# Mutating an antibody Fv against the TyrR ACT domain

The target is the ACT domain of the Escherichia coli HTH-type transcriptional regulatory protein TyrR.

Target sequence: RLEVFCEDRLGLTRELLDLLVLRGIDLRGIEIDPIGRIYLNFAELEFESFSSLMAEIRRIAGVTDVRTVPW

Starting Fv, numbered sequentially along each chain: VH: QVQLVQSGAEVKKPGASVKVSCKASGYTFTSHTIEWVRQAPRQGLEWMGEIHPQYNFKRLNQKFKDRVTMTRDTSTSTVYMELSSLRSEDTAVYYCARYAPREDLAYWGQGTLVTVSS VL: DIVMTQTPLSLSVTPGQPASISCRSSQSLVGRSGTTYLYWYLHKPGQPPQLLIYELSNRFSGVPDRFSGSGSGTDFTLKISRVEAEDVGVYYCMQGKHAPLTFGGGTKVEIK

Structure prediction before any mutation:
């Protein structure tokens, strides 16, 4: 599970999803909390690809941090 | 080239439902969010919500949350918007549009007129 | 919801003369990156809306340079330096920052 700390911007969510499609990422679910923080629940456990993916997510405008969270 | 083709005009009675289709071509269907916007006669444009075709992720305008359903069929590159419990105020042209990161709603379907009358 | 207020409701313009349309948002449209999520559309009868300006001041592909957008975080202007017959229609501003996306009430532009 990744936790994305970001501004509350509609386009940010869309851009995140576009990145995940480009990388062929399979998701179990996506959640957005009331303050706009985004949670990505992955279908499979992926150790090495998380680091690269997290760096790409951090480059999206309005993202302040990305953290791994125990599932 | 990017093209969004919508289903034809419909006439409905109050209380019925309508399902409008939007078939995409000219790009990778699953890589872009599809938006729904409507315009009632002599009114402005109103956003109804969106669906991301790959992840089936949706955001709906709270005004419609209980009456609107959005679905997609990746095998036919088509999204659907269904509006239930129709009222005369729902008479409008319904548009689908494709989102792009910087440009937002750059590509639009031709529109589908839905008329709700007694 | 972010309220978008457009003025005027209509303009009647002599061909070749300038036109100016104002749009005001109830909240700032500036994101943390400094981008302003303000868009302008032209809606001609019988056609879907056409994107003119994205992110405050960028012209969409194929849009003539007589169209320009400017503004601050809450006050925005679309200018047409010389209005032509093909510019007739209803112009809408849109904010793309927060759900729900919201549009201004529209400004109808006509030729005298």
């Amino acid at each position: 599970r990744l936790e994305v700390f970001c501004e509350d911007r509609l386009g940010l969510t869309r851009e995140l999803l576009d990145l995940l499609v480009l990388r062929g990422i399979d998701l179990r679910g996506i959640e957005i909390d009331p303050i706009g923080r985004i949670y990505l629940n992955f279908a499979e456990l992926e150790f090495e690809s998380f680091s690269s993916l997290m760096a790409e997510i951090r480059r999206i405008a309005g993202v302040t941090d990305v953290r791994t969270v125990p599932w | 080239q990017v093209q969004l083709v919508q289903s034809g005009a419909e006439v409905k009675k109050p209380g019925a439902s309508v399902k409008v289709s939007c078939k995409a071509s000219g790009y990778t269907f699953t890589s872009h969010t599809i938006e729904w916007v409507r315009q009632a006669p002599r009114q402005g444009l109103e956003w109804m919500g969106e669906i991301h075709p790959q992840y089936n992720f949706k955001r709906l305008n709270q005004k419609f949350k209980d009456r609107v359903t959005m679905t997609r069929d990746t095998s036919t590159s088509t999204v659907y918007m269904e509006l239930s419990s129709l009222r005369s105020e729902d008479t409008a042209v319904y548009y689908c549009a494709r989102y792009a990161p910087r440009e937002d709603l750059a590509y639009w379907g031709q529109g589908t007129l839905v008329t709700v009358s007694s | 919801d972010i309220v978008m207020t457009q003025t005027p409701l209509s303009l009647s313009v002599t061909p070749g003369q300038p036109a100016s349309i104002s749009c005001r948002s109830s909240q700032s449209l500036v994101g943390r990156s400094g981008t302003t999520y303000l868009y302008w559309y032209l809606h001609k009868p019988g056609q879907p809306p056409q994107l003119l300006i994205y992110e405050l001041s960028n012209r969409f592909s194929g849009v003539p340079d007589r169209f320009s957008g400017s503004g601050s975080g809450t006050d925005f202007t679309l200018k047409i330096s010389r209005v032509e017959a093909e510019d007739v229609g209803v112009y809408y501003c849109m904010q793309g920052k927060h759900a729900p996306l919201t549009f201004g009430g529209g400004t109808k532009v006509e030729i005298k």

All structures and binding effects here are inferred by computation, not observed in experiments.

1. VH H52V gives a predicted loss against the starting design, which is the first reference. The histidine in CDR-H2 rests against target L17, a helix residue, while the valine variant cannot be placed reliably. A short, branched side chain may fail to cover the leucine as the ring does. The histidine stays.

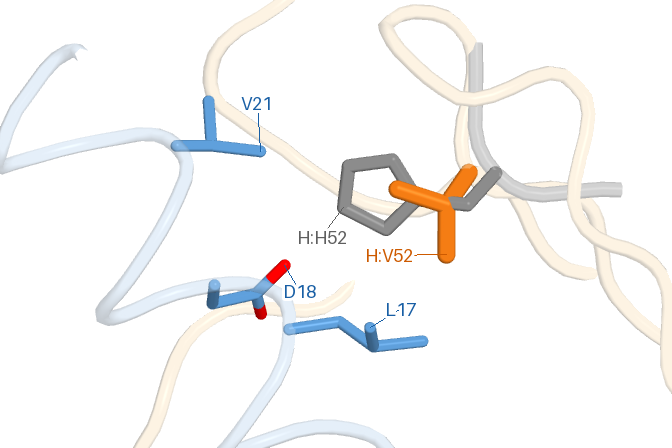
VH H52V near target L17, D18 and V21, with the old side chain gray, the new one orange and target residues blue. Dashes in these pictures mark polar contacts in a single prediction; the text goes by what most predictions agree on, which may be fewer bonds.

2. VL H98Q is computed to be unfavorable. In CDR-L3, the histidine lies against target D8 and hydrogen-bonds to its backbone. Glutamine can also donate a hydrogen bond, but it is more flexible and lacks the flat ring, which may matter against this loop. There is no dependable model of the variant to check that, and the reference stands.

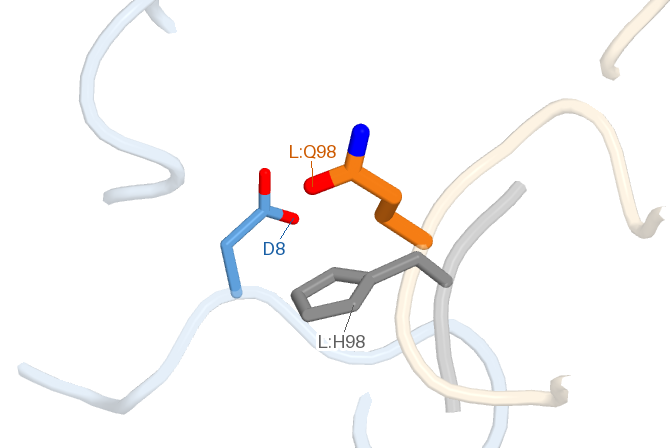
VL H98Q beside target D8.

3. With VH Y55L, predicted binding is greatly reduced. This CDR-H2 tyrosine covers a hydrophobic patch of target L17, L20, V21, L27 and I30, and hydrogen-bonds to the target backbone at L20, V21 and I25. The variant's binding mode is uncertain, but leucine has neither the reach nor the hydroxyl, so it probably gives up both packing and polar anchoring. It is not kept.

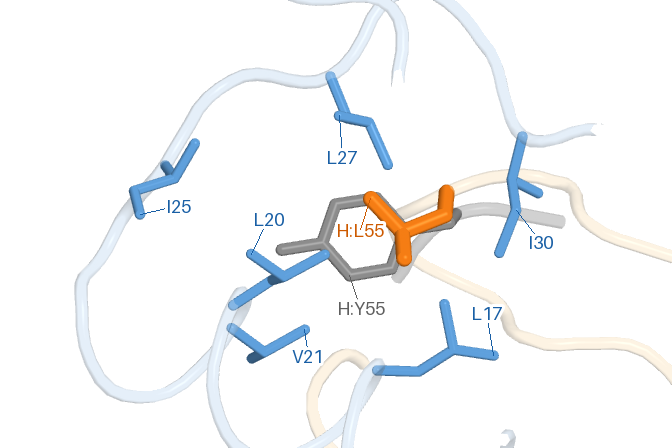
VH Y55L among target L17, L20, V21, I25, L27 and I30.

4. Combining VH Y99P, VL R32N and VL K97R produces a predicted loss. In the reference, VH Y99 leans on target R14, VL R32 meets target E7 through packing and a backbone hydrogen bond, and VL K97 pairs its backbone with that of target L10. Proline removes an aromatic ring and could distort CDR-H3, but no trustworthy structure emerges and no single mutation can be blamed. All are dropped.

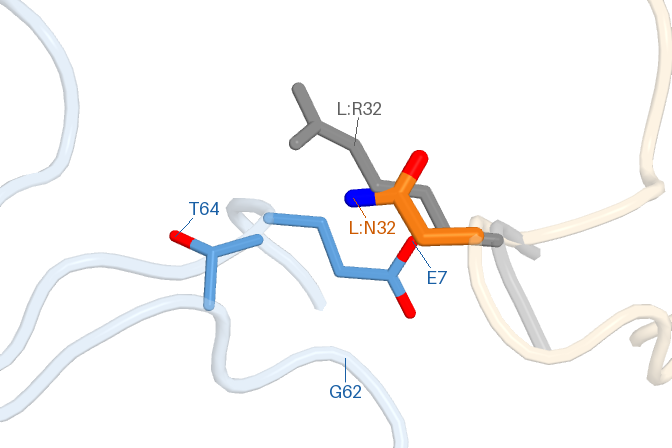
VL R32N with target E7, G62 and T64.

5. VH H32R brings a predicted gain. The CDR-H1 histidine only grazes target D18, whereas arginine lies against it and forms a salt bridge. A longer, positively charged side chain seems well suited to this acidic spot on the helix. VH R59 also picks up contact with target I32. This variant becomes the reference.

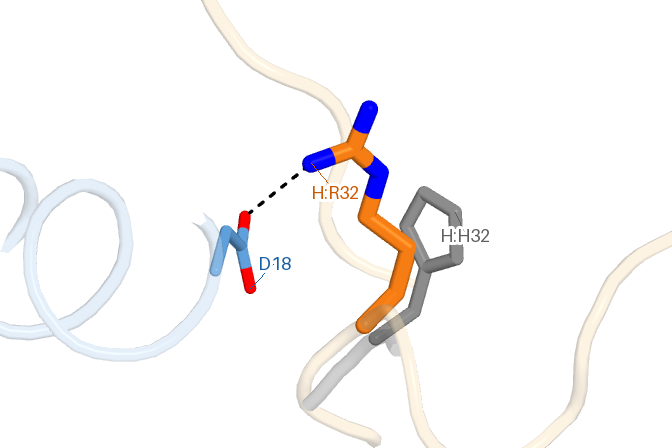
VH H32R beside target D18.

6. With VH Q54R, VH N56D and VL R32S together, predicted binding is improved. VH position 54 leaves target V21, and its arginine reaches the following loop, touching G24, hydrogen-bonding to the I25 backbone and forming a salt bridge with D26. VH position 56 has no persistent target contact before or after. VL S32 gives up the arginine's packing against target E7 and T64 but keeps the backbone hydrogen bond to E7, adding hydrogen bonds to E7 and the target G62 backbone. Elsewhere, VH E50 loses packing with target R14, and the hydrogen bonds from VH H52 to target D18 and VH Y99 to target E15 disappear. The new polar contacts plausibly outweigh these losses, though the credit cannot be divided. All three mutations enter the reference.

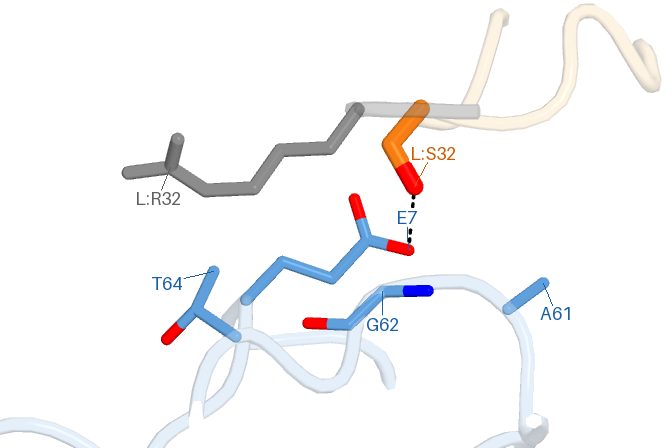
VL R32S with target E7, A61, G62 and T64.

7. VH R59N reduces predicted binding. The CDR-H2 arginine spans target L10 and I32 and hydrogen-bonds to T13, while asparagine just brushes L10. VH R54 also loses contact with target G24. Asparagine is polar but apparently too short to stand in, so the arginine is retained.

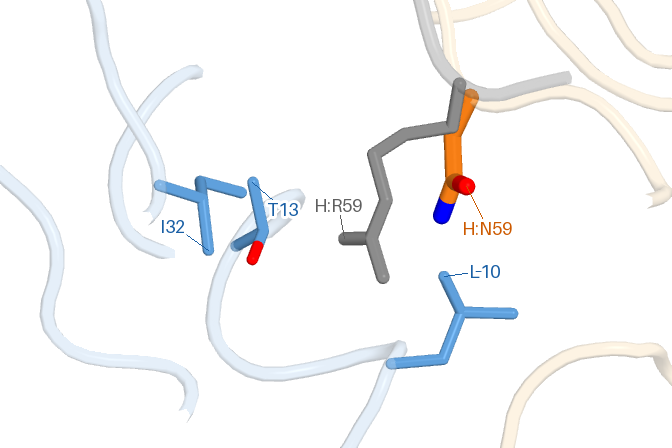
VH R59N near target L10, T13 and I32.

8. VH Y55L, now made in the updated reference, is computed to be unfavorable. Leucine still contacts target L17, L20 and V21, but misses L27 and I30 and makes none of the tyrosine's hydrogen bonds. Nearby, VH R54 shifts its hydrogen bond from the target I25 backbone to that of V21. VH R59 trades target T13 and I32 for a bond to the L10 backbone and approaches the like-charged R14. Hydrophobicity alone appears insufficient at VH position 55, and the tyrosine stays.

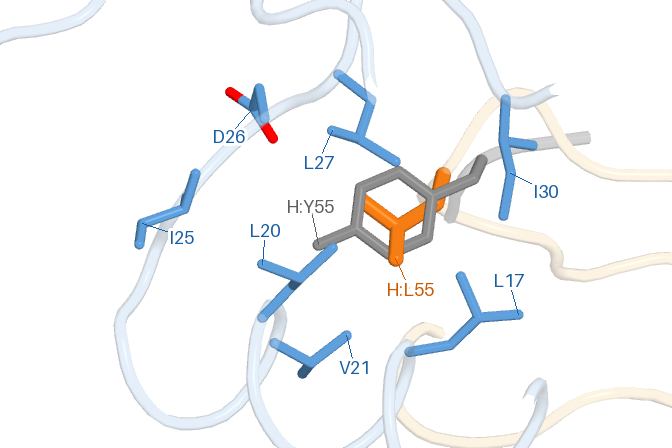
VH Y55L with target L17, L20, V21, I25, D26, L27 and I30.

9. VL L101A is computed to be favorable. The CDR-L3 leucine sits against target L10, which alanine hardly reaches. Contacts of VL A99 with target L10, VH R59 with target I32 and VH R54 with the target I25 backbone also fade. Relief of crowding is conceivable, but the contacts do not explain the gain. The alanine is carried forward in the reference.

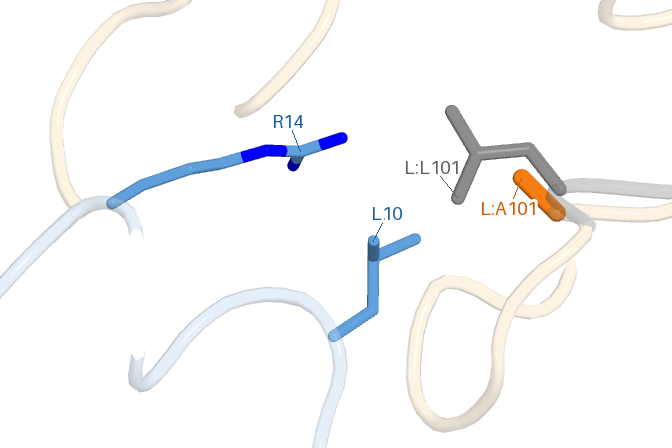
VL L101A near target L10 and R14.

10. A predicted loss follows from VL A99M. Where alanine only skims target L10, methionine lies along target D8, R9 and L10 and makes a main-chain hydrogen bond with D8. VH T33 and VH E35 gain packing with target R14, as does VH W47 with target L10. However, VH R59 lets go of target L10 and T13, and VL K97 loses its backbone bond to L10. The added bulk may displace interactions worth more than those it creates. The reference is kept.

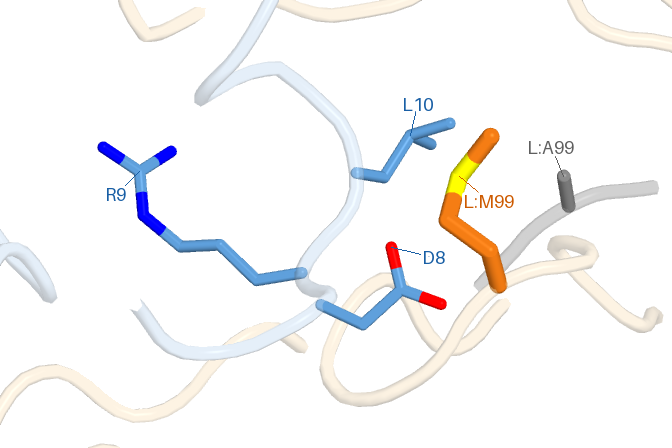
VL A99M alongside target D8, R9 and L10.

11. VL Y37D leaves predicted binding essentially unchanged. The CDR-L1 tyrosine lies against target R9 and hydrogen-bonds to it. Aspartate, despite its complementary charge, scarcely reaches R9, and VL S32 loses its backbone bond to target E7. Possibly in compensation, VH W47 and VL A99 contact target L10, and VH R54 regains its bond to the target I25 backbone. The mutation is not adopted.

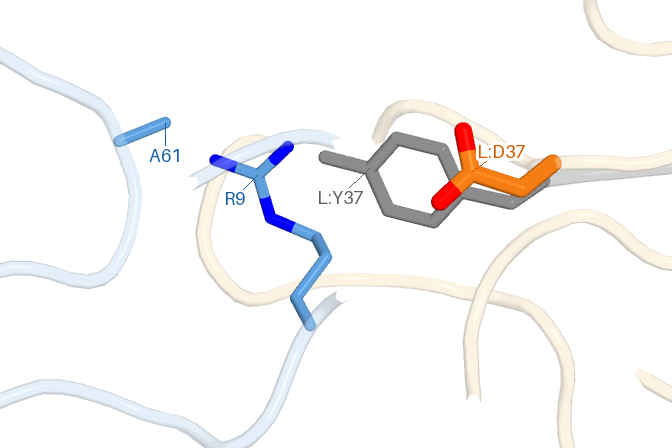
VL Y37D near target R9 and A61.

12. VL K97Q is computed to be about neutral. Both residues make the same backbone-to-backbone hydrogen bond with target L10, which probably explains why this side-chain swap matters little. VH R54 recovers its bond to the target I25 backbone without evident benefit. The reference keeps lysine.

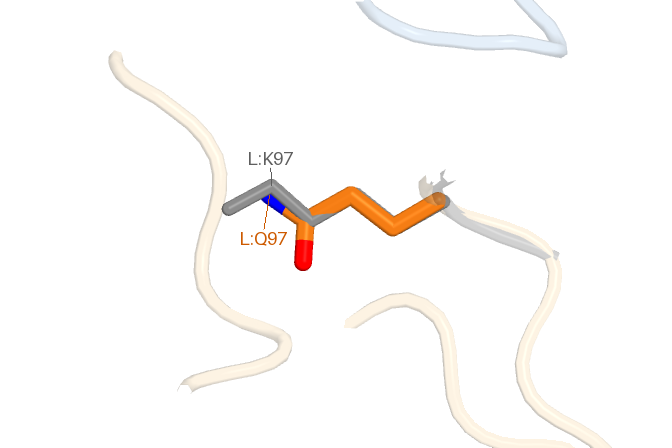
VL K97Q, with no target residue close enough to be drawn.

13. VH Y99F causes a large predicted loss. Phenylalanine preserves the CDR-H3 contact with target R14 and adds one with E15, while VH E50 gains packing with R14. Both VH F57 and VH R59 lose hold of target T13. The missing hydroxyl has no steady hydrogen bond to the target in the reference, so the local contacts do not account for so large an effect; it may help position the surrounding loops. The tyrosine remains.

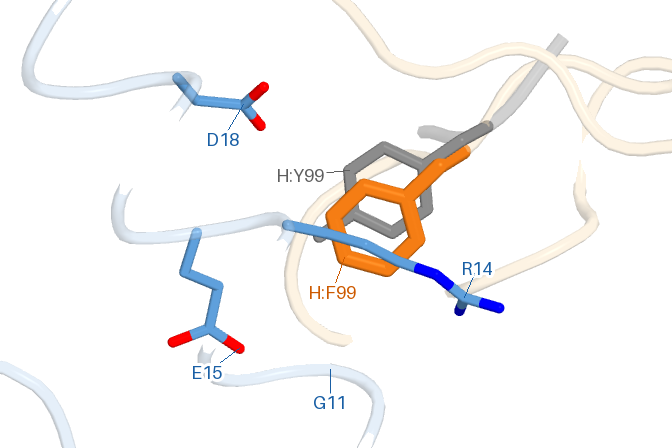
VH Y99F with target G11, R14, E15 and D18.

14. For VH R54Q, VH D56N and VL K97L together, predicted binding is reduced. The VH mutations restore the starting residues: position 54 exchanges its salt bridge with target D26 for contact with V21, and position 56 still has no stable target partner. VL L97 keeps the backbone bond to target L10 and adds contact with R9. Further packing appears from VH T33 and VH E50 to target R14 and from VH W47 to target L10. The lost salt bridge is a plausible cause, consistent with variant 6, but it is not isolated. None of these is kept.

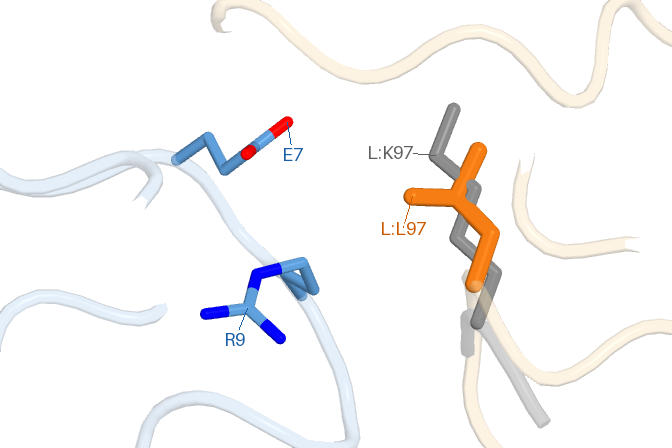
VL K97L near target E7 and R9.

15. The set VH T30F, VH Y55F and VH F57M is computed to be strongly unfavorable. VH position 30 loses its glancing contact with target V21. VH F55 still covers target L17, L20, V21 and L27 but lacks the hydrogen bonds to the backbone, and VH M57 meets the same target T13, L17, I30 and I32 as phenylalanine. VH W47 gains target L10 and VL S33 gains target A61, while the VH R54 salt bridge to target D26 and the VL S32 backbone bond to target E7 break. Loss of the tyrosine hydroxyl is a reasonable suspect, though the other mutations may contribute. The reference stands.

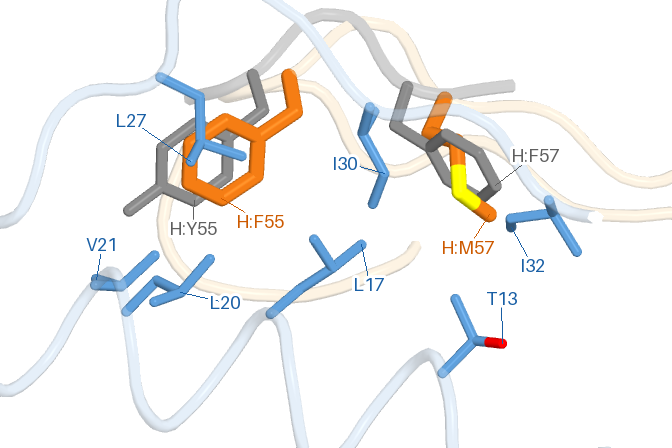
VH Y55F and VH F57M among target T13, L17, L20, V21, L27, I30 and I32.

The best design overall is variant 9, carrying VH H32R, VH Q54R, VH N56D, VL R32S and VL L101A. Its predicted binding is greatly improved over the start, and its interface is modelled with moderate confidence.

Final sequence: VH: QVQLVQSGAEVKKPGASVKVSCKASGYTFTSRTIEWVRQAPRQGLEWMGEIHPRYDFKRLNQKFKDRVTMTRDTSTSTVYMELSSLRSEDTAVYYCARYAPREDLAYWGQGTLVTVSS VL: DIVMTQTPLSLSVTPGQPASISCRSSQSLVGSSGTTYLYWYLHKPGQPPQLLIYELSNRFSGVPDRFSGSGSGTDFTLKISRVEAEDVGVYYCMQGKHAPATFGGGTKVEIK

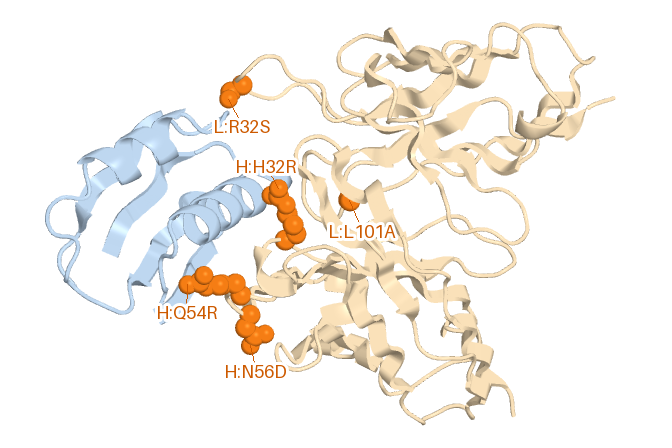
The whole final complex, with the target pale blue, the binder pale orange and side chains that differ from the start as orange spheres.

Against this target, the predictions favor complementary charges around an aromatic core. Arginine suits VH 32 opposite target D18 and, on evidence from combined mutations only, VH 54 opposite target D26. VH E35, VH E50 and VH D104 form salt bridges with target R14, though none is tested by mutation. The hydrophobic patch around target L17 favors tyrosine at VH 55, supplying both a ring and a hydroxyl, flanked by VH H52 and VH F57. Tyrosine is also preferred at VH 99, and a long arginine at VH 59.

Along target E7 to L10, the predictions favor histidine at VL 98, small residues at VL 99 and VL 101, and possibly serine at VL 32. VL 97 tolerates glutamine and VL 37 tolerates aspartate. They argue against removing the hydroxyl-bearing rings at VH 55 and VH 99, shortening VH 52 or VH 59, and adding bulk at VL 99, even when that bulk creates new contacts.